# Mutating a minibinder against a Porphyromonas protein

The target was the type I restriction enzyme R protein N-terminal domain-containing protein from Porphyromonas.

Target sequence: MLNLPAYGAIIEEENGKKLIYDDIRRKRVALTPEEWVRQHFVHYLREHLGYPLASFALETRVAAAHTAQRTDTIIYGVGGKPWMVVEYKAAHLELTREMWQQICRYNLTYKAAHLVLTNGRQHMVCQIDYHTGQYEFLSSVPSFAALRAYHQSNNNE

Starting minibinder sequence: MSEEEFEKFLKKFEKLLEKLEAKKGLSAYEKAKEAADIFFEYYVEAQKKGASPENLEKLIEAYRKIQKKIAEAN

Predicted structure:
Amino acid sequence: MLNLPAYGAIIEEENGKKLIYDDIRRKRVALTPEEWVRQHFVHYLREHLGYPLASFALETRVAAAHTAQRTDTIIYGVGGKPWMVVEYKAAHLELTREMWQQICRYNLTYKAAHLVLTNGRQHMVCQIDYHTGQYEFLSSVPSFAALRAYHQSNNNE
Amino acid sequence: MSEEEFEKFLKKFEKLLEKLEAKKGLSAYEKAKEAADIFFEYYVEAQKKGASPENLEKLIEAYRKIQKKIAEAN
């Protein structure tokens, strides 16, 4: 089961397919195991960690690098700079080195300093220092306030 | 995961990182990335096996030490 806060997800059925309401995109999307994880994680960021709606990527930006069924979350900060990239996996999958390597490659496009890979049970959270090439692994997802403070102290954007 | 199992697991992890740090022909950047990949594998495996929060922190600390050595040597 997920180790994320439960919430009142809106689930509907249409033409034999389950849909889940996505507050960020303001529409119903196909309910897949991966989407279930994504919706719970986004709820966690917004409701528990203080991530404002404005910090989330538009659907078109998120969809560009993957198939139509995969959604990443990009958190944008001051100046429209990508601060955090989140990749989701279905809860029944174990996280693997190959998945981690793939997300590191994906992040080359965004150069976000924070990277998260999650299956909703395990959350691998990394802070990347691009000056030293060092990868710092964190025990928890940072609050938005902590994320903002990090970028203020390392960058006057 | 028993304390004895974790101690062997941690020692295996530390030995692998020490071999990586000592390796010739890799840049500091390459070593840092490989160390991160190895850490990812071990941390995920430790979580899967039910390692305690205290033991997970030991993995993080061992990792931080090697990253510092990699940065200082290059």

All structures and binding effects described here were computed, and none was measured.

1. The first design introduced D37F and F40A into the second helix of the starting binder, which served as the incumbent, or best design so far. D37 had formed a salt bridge with target R97 and hydrogen bonds to W100 and Q101, while F40 lay against target L95, T96, R97, W100, L117 and M124. By the model's reckoning, the variant was a far weaker binder than the incumbent. F37 touched the same residues as the aspartate but made none of its polar bonds, and A40 reached only W100 and M124. Lost bonding, lost hydrophobic burial or both could have been responsible.

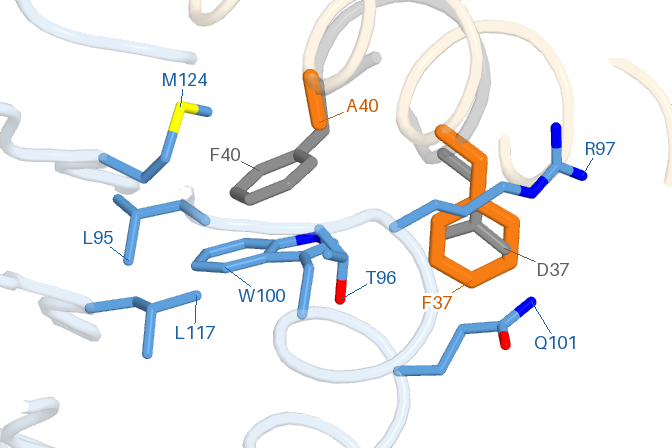
Binder mutations D37F and F40A near target L95, R97, W100, Q101 and M124, with old side chains in gray, new ones in orange and target residues in blue. These views use one predicted model apiece and draw its polar contacts as dashes; the discussion ignores those that don't recur across predictions.

2. E41Q removed the charge from a second-helix glutamate that had formed a salt bridge with target R97. The mutation was a predicted downgrade to binding. Q41 made no lasting contact with the target, and binder E34 also lost its bridge to R97. Since glutamine is close to glutamate in size, the negative charge was probably what had held this side chain to the arginine.

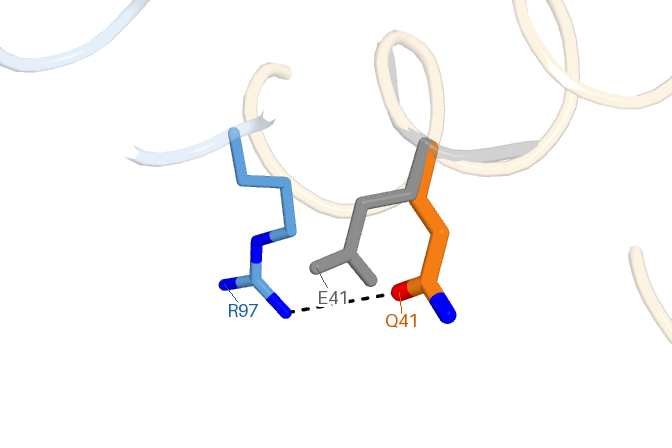
Binder mutation E41Q beside target R97.

3. K33Y and Y63F were made together. K33, on the second helix, had rested against target C104 and Y135; Y63, on the third, had touched target Y135 and F137 and hydrogen-bonded to the Y135 backbone. Judged against the incumbent, the variant's modelled hold on the target was looser. Y33 only grazed Q101 and Y135, while F63 kept both aromatic neighbors without the hydrogen bond. A rigid ring may have been a poor substitute for the flexible lysine, although this design could not separate the two mutations.

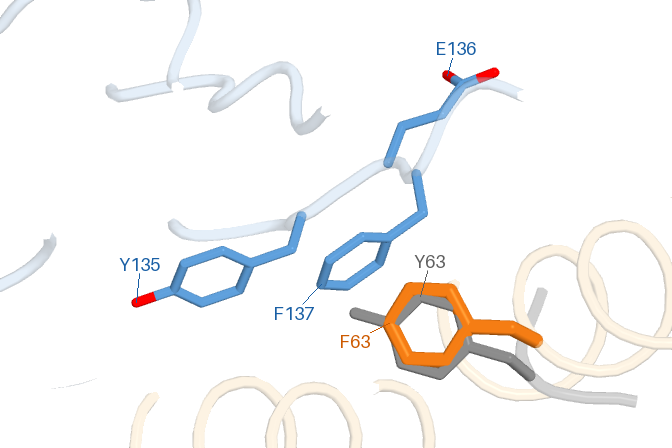
Binder mutation Y63F beside target Y135, E136 and F137.

4. Q67E placed a charge on the third helix, where glutamine had touched and hydrogen-bonded to target Q134. The model rated this variant a much weaker binder than the incumbent. E67 stayed against Q134 but lost the hydrogen bond, and binder D37 lost its bond to target W100. Unlike glutamine, a charged glutamate cannot donate a hydrogen bond, and the nearby target E136 may also have repelled it.

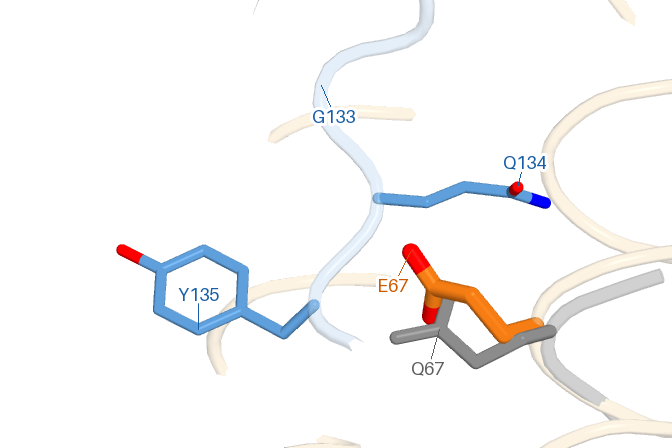
Binder mutation Q67E beside target G133, Q134 and Y135.

5. The next design combined A32G with R64L. A32, on the second helix, had brushed target G133, Q134 and Y135, and R64, on the third, had formed a salt bridge with target E136. The pair amounted to a large downgrade in predicted binding. G32 had no persistent contact, and L64 lay against E136 with no charge to offer it. The missing salt bridge was one plausible cause, and glycine's tendency to destabilize helices was another.

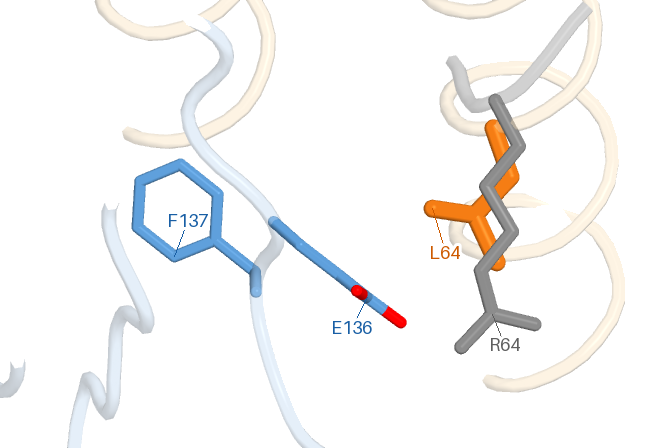
Binder mutation R64L beside target E136 and F137.

6. Y29R and A71I altered the second and third helices, respectively. Y29 had lain against target G133, and A71 had only just reached target Q134. The variant's computed hold on the target was firmer than the incumbent's. R29 kept the G133 contact and added hydrogen bonds to the backbone of the target loop at Y130 and H131, while I71 settled against Q134. Arginine's long reach and hydrogen-bond donors suit exposed backbone carbonyls, and isoleucine offers more surface than alanine, so either could have helped. Both mutations were carried forward in the new incumbent.

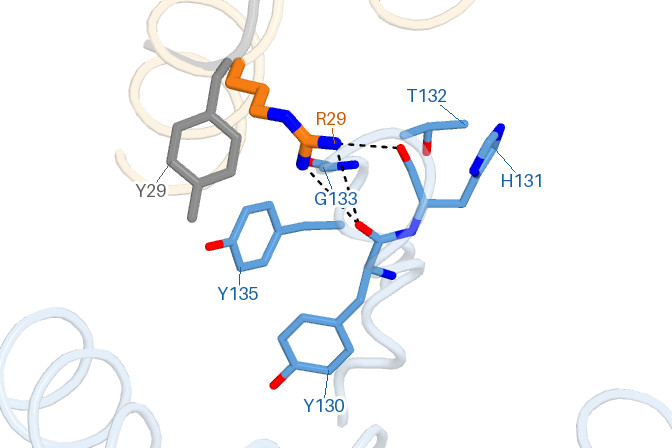
Binder mutation Y29R beside the target segment containing Y130, H131, T132, G133 and Y135.

7. Q67K put a positive charge at the third-helix position where the incumbent's glutamine rested against target Q134. By the model's estimate, the variant was a weaker binder. K67 exchanged that contact for a salt bridge with target E136 and a hydrogen bond to the Y135 backbone, but binder R29 lost its contacts with target Y130, H131 and G133. The new bonds apparently did not repay those losses. With both glutamate and lysine disfavored, the neutral amide seemed the better match.

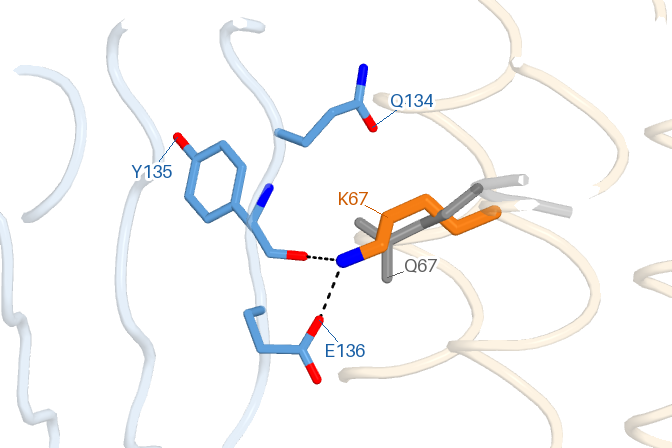
Binder mutation Q67K beside target Q134, Y135 and E136.

8. V44L enlarged a second-helix side chain that had nestled against target L95 and M124. In the prediction, this was a severe downgrade to binding. L44 retained both contacts and added Q122, but the binder shifted on the target and R29 came away from the loop at Y130, H131 and G133. With the neighboring binder F40 in place, there was probably too little room for leucine.

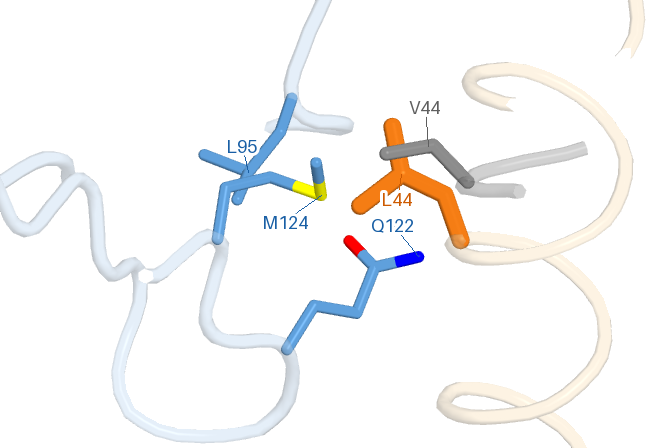
Binder mutation V44L beside target L95, Q122 and M124.

9. F40L was paired with K48V, both on the second helix. In the incumbent, F40 contacted target L95, T96, R97, W100, L117, M124 and F137, and K48 touched target E94. The variant's predicted grip was far looser than the incumbent's. The model could not place the binder with confidence, so no new contacts could be read and the cause remained uncertain.

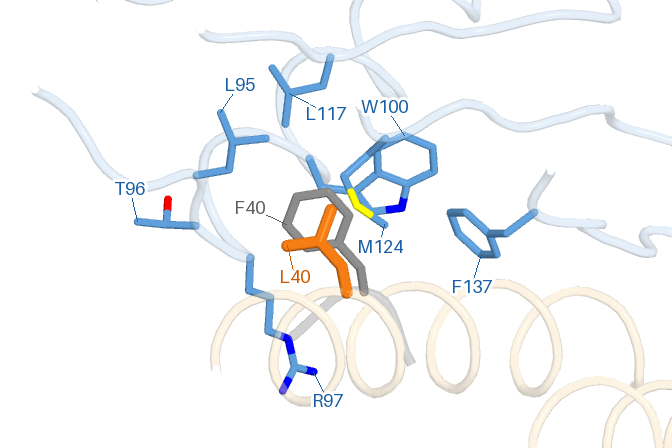
Binder mutation F40L with target L95, T96, R97, W100, L117, M124 and F137.

10. Y43W and Y63W replaced two tyrosines with larger rings. Y43, on the second helix, had touched target M124, while Y63 lay against target Y135 and F137 and bonded to the Y135 backbone. The model judged the variant a far weaker binder than the incumbent. W43 kept M124, reached S139 and hydrogen-bonded to the H123 backbone, but W63 retained only F137. Binder K33 also lost target C104 and Y135. The added bulk at one or both positions may have disturbed the fit around Y135.

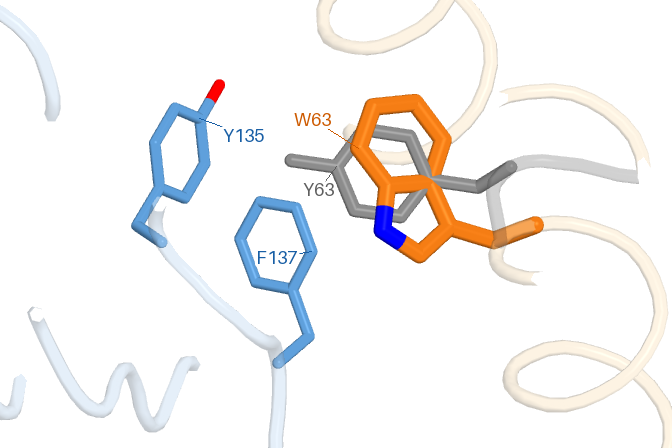
Binder mutation Y63W beside target Y135 and F137.

11. D37N was combined with V44L. D37 had touched target R97 and hydrogen-bonded to W100 and Q101, and V44 had contacted target L95 and M124. Together they were a major downgrade to computed binding. N37 lay against R97 and Q101 without either hydrogen bond, and L44 again added Q122. The lost bonds suggested that aspartate was the better acceptor here, but V44L had been very costly alone and could have accounted for the result.

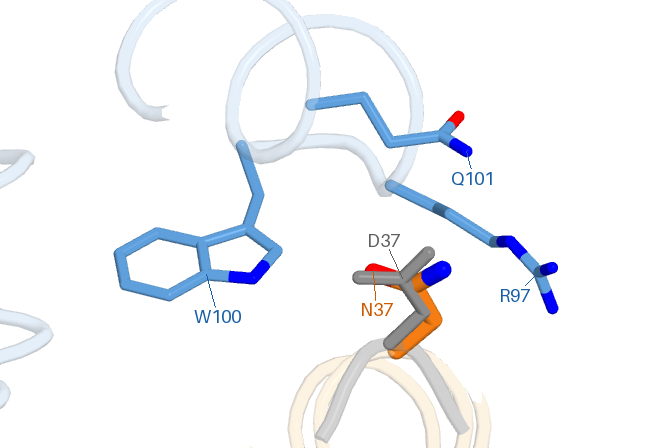
Binder mutation D37N beside target R97, W100 and Q101.

12. Y63F was made by itself, removing the hydroxyl that had bonded to the backbone of target Y135 from a ring lying against Y135 and F137. Compared with the incumbent, the variant had a firmer predicted hold. F63 kept both aromatic contacts, and binder A32, Q47 and I60 gained contacts with target Y135, Q122 and S139, respectively. Losing the hydroxyl may have let the surfaces settle closer together. The result also pointed to K33Y as the liability in design 3, although the background had since changed. Y63F joined Y29R and A71I in the new incumbent.

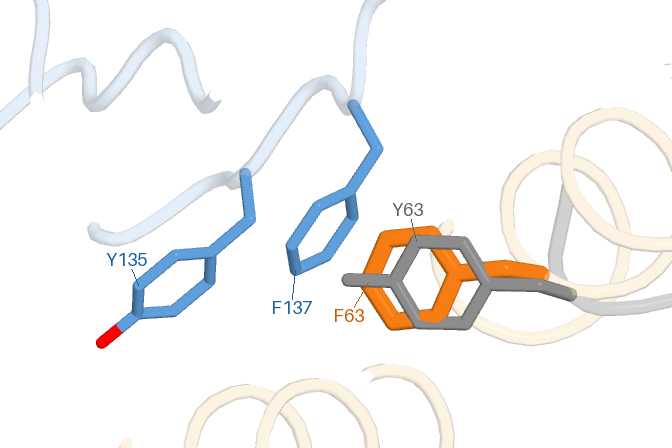
Binder mutation Y63F beside target Y135 and F137.

13. V44L was next paired with Q67R. V44 had contacted target L95 and M124, with a backbone hydrogen bond to Q122; Q67 now touched target Q134 and Y135 and bonded to the Y135 backbone. By the model's reckoning, the variant bound much more weakly than the incumbent. L44 added side-chain contact with Q122, while R67 kept its backbone bond and bridged to E136 but left Q134. Binder R29 lost its bond to target H131. As with lysine, a salt bridge from position 67 came with losses at that loop, though its effect could not be separated from that of V44L.

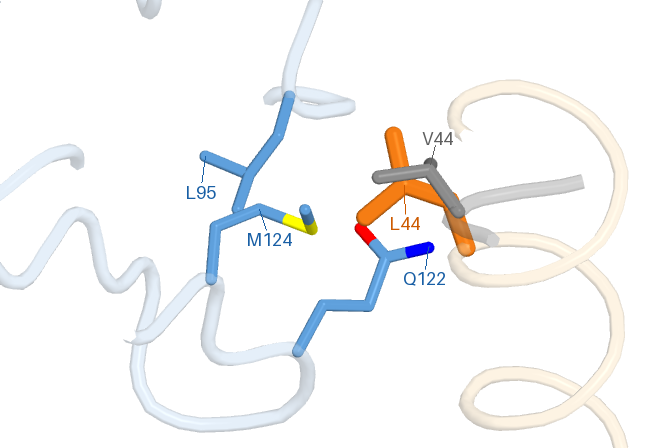
Binder mutation V44L beside target L95, Q122 and M124.

14. F40A and V44L changed neighbors one turn apart on the second helix. F40 had covered target L95, T96, R97, W100, L117 and M124, and V44 had shared L95 and M124. The combination was roughly neutral for predicted binding, and the incumbent was retained. A40 touched only W100 and M124, while L44 kept valine's contacts and extended to T96, formerly covered by the ring. Shrinking position 40 probably made room for the leucine, which in turn filled part of the vacancy. This would explain why two mutations seen in much poorer designs were tolerated together.

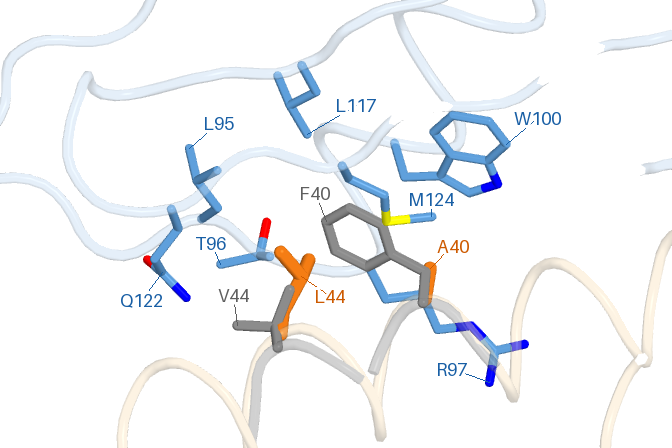
Binder mutations F40A and V44L with target L95, T96, R97, W100, L117, Q122 and M124.

15. I60W enlarged a third-helix residue that had rested against target S139. The variant's modelled hold was much looser than the incumbent's. W60 still touched only S139, while binder V44 lost target L95 and binder Q47 drew back from target Q122. The large ring found no new partner and may have nudged the neighboring helix out of position.

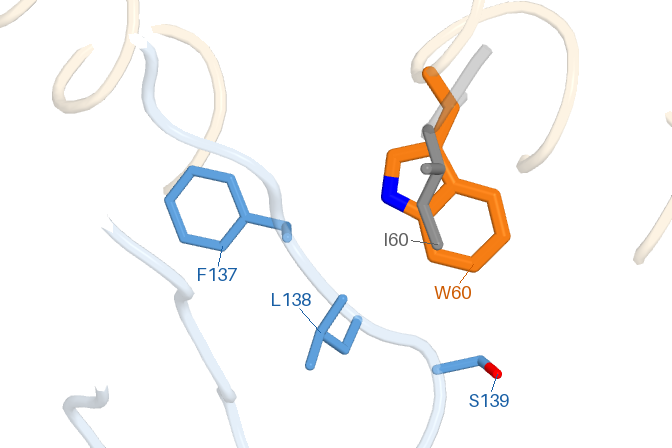
Binder mutation I60W beside target F137, L138 and S139.

16. F40L was combined with Q67A. F40 had spanned the target patch of L95, T96, R97, W100, L117 and M124, and Q67 had touched target Q134 and Y135 and bonded to the Y135 backbone. The model found the variant a far weaker binder than the incumbent. L40 reached only T96, W100 and M124, A67 merely skimmed Q134 and Y135, and binder D37 lost its bond to target W100. Both substitutions removed contact with no larger neighbor to compensate, so either could have caused the decline.

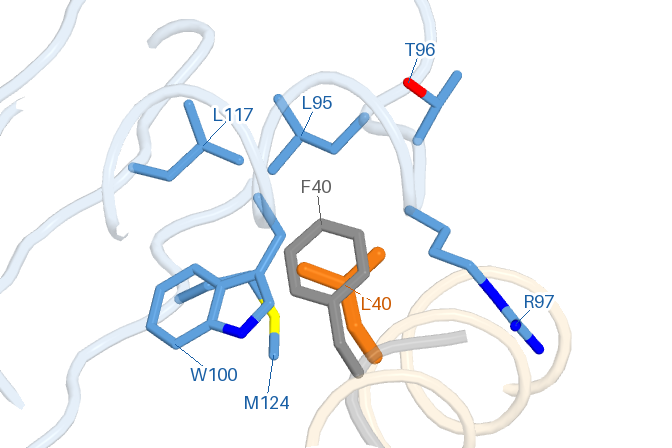
Binder mutation F40L with target L95, T96, R97, W100, L117 and M124.

The best design overall was design 12, carrying Y29R, Y63F and A71I. Its interface was modelled with confidence, and it was predicted to bind far better than the starting minibinder.

Final sequence: MSEEEFEKFLKKFEKLLEKLEAKKGLSAREKAKEAADIFFEYYVEAQKKGASPENLEKLIEAFRKIQKKIIEAN

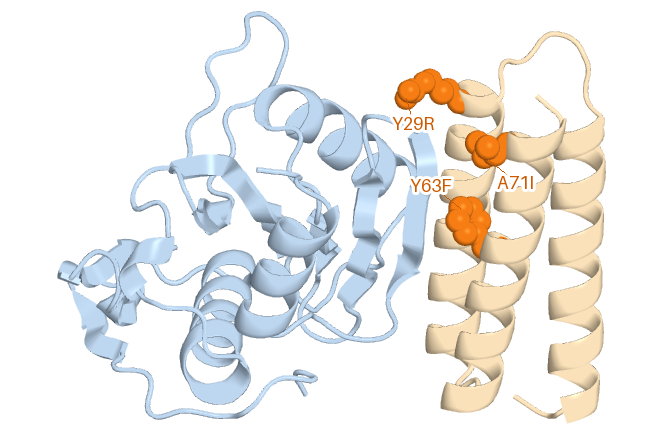
The final complex, with the target in pale blue, the binder in pale orange and side chains that differ from the start as orange spheres.

The predictions favored a closely fitted hydrophobic center. Binder F40 and V44 covered the target patch around L95, W100, L117 and M124, and the only tolerated alternative traded volume between them, as A40 with L44. Against target Y135 and F137, position 63 did best as phenylalanine, with no need for a hydroxyl.

Around this center, the preferred designs had acidic side chains facing target R97, notably binder E41, and kept D37 to accept hydrogen bonds from target W100 and Q101. They retained binder K33 against target C104 and Y135, R64 opposite target E136, and a neutral glutamine at 67 beside target Q134. Arginine at 29, bonding to the target backbone at H131, and isoleucine at 71, against Q134, were favored as a pair.

The predictions argued against removing the charge at 41, placing either charge at 67, and enlarging 44 or shrinking 40 without a matching change in the other. Designs with tyrosine at 33, tryptophan at 60, or tryptophans at both 43 and 63 also fared poorly. A new local contact was seldom enough when established contacts elsewhere were lost.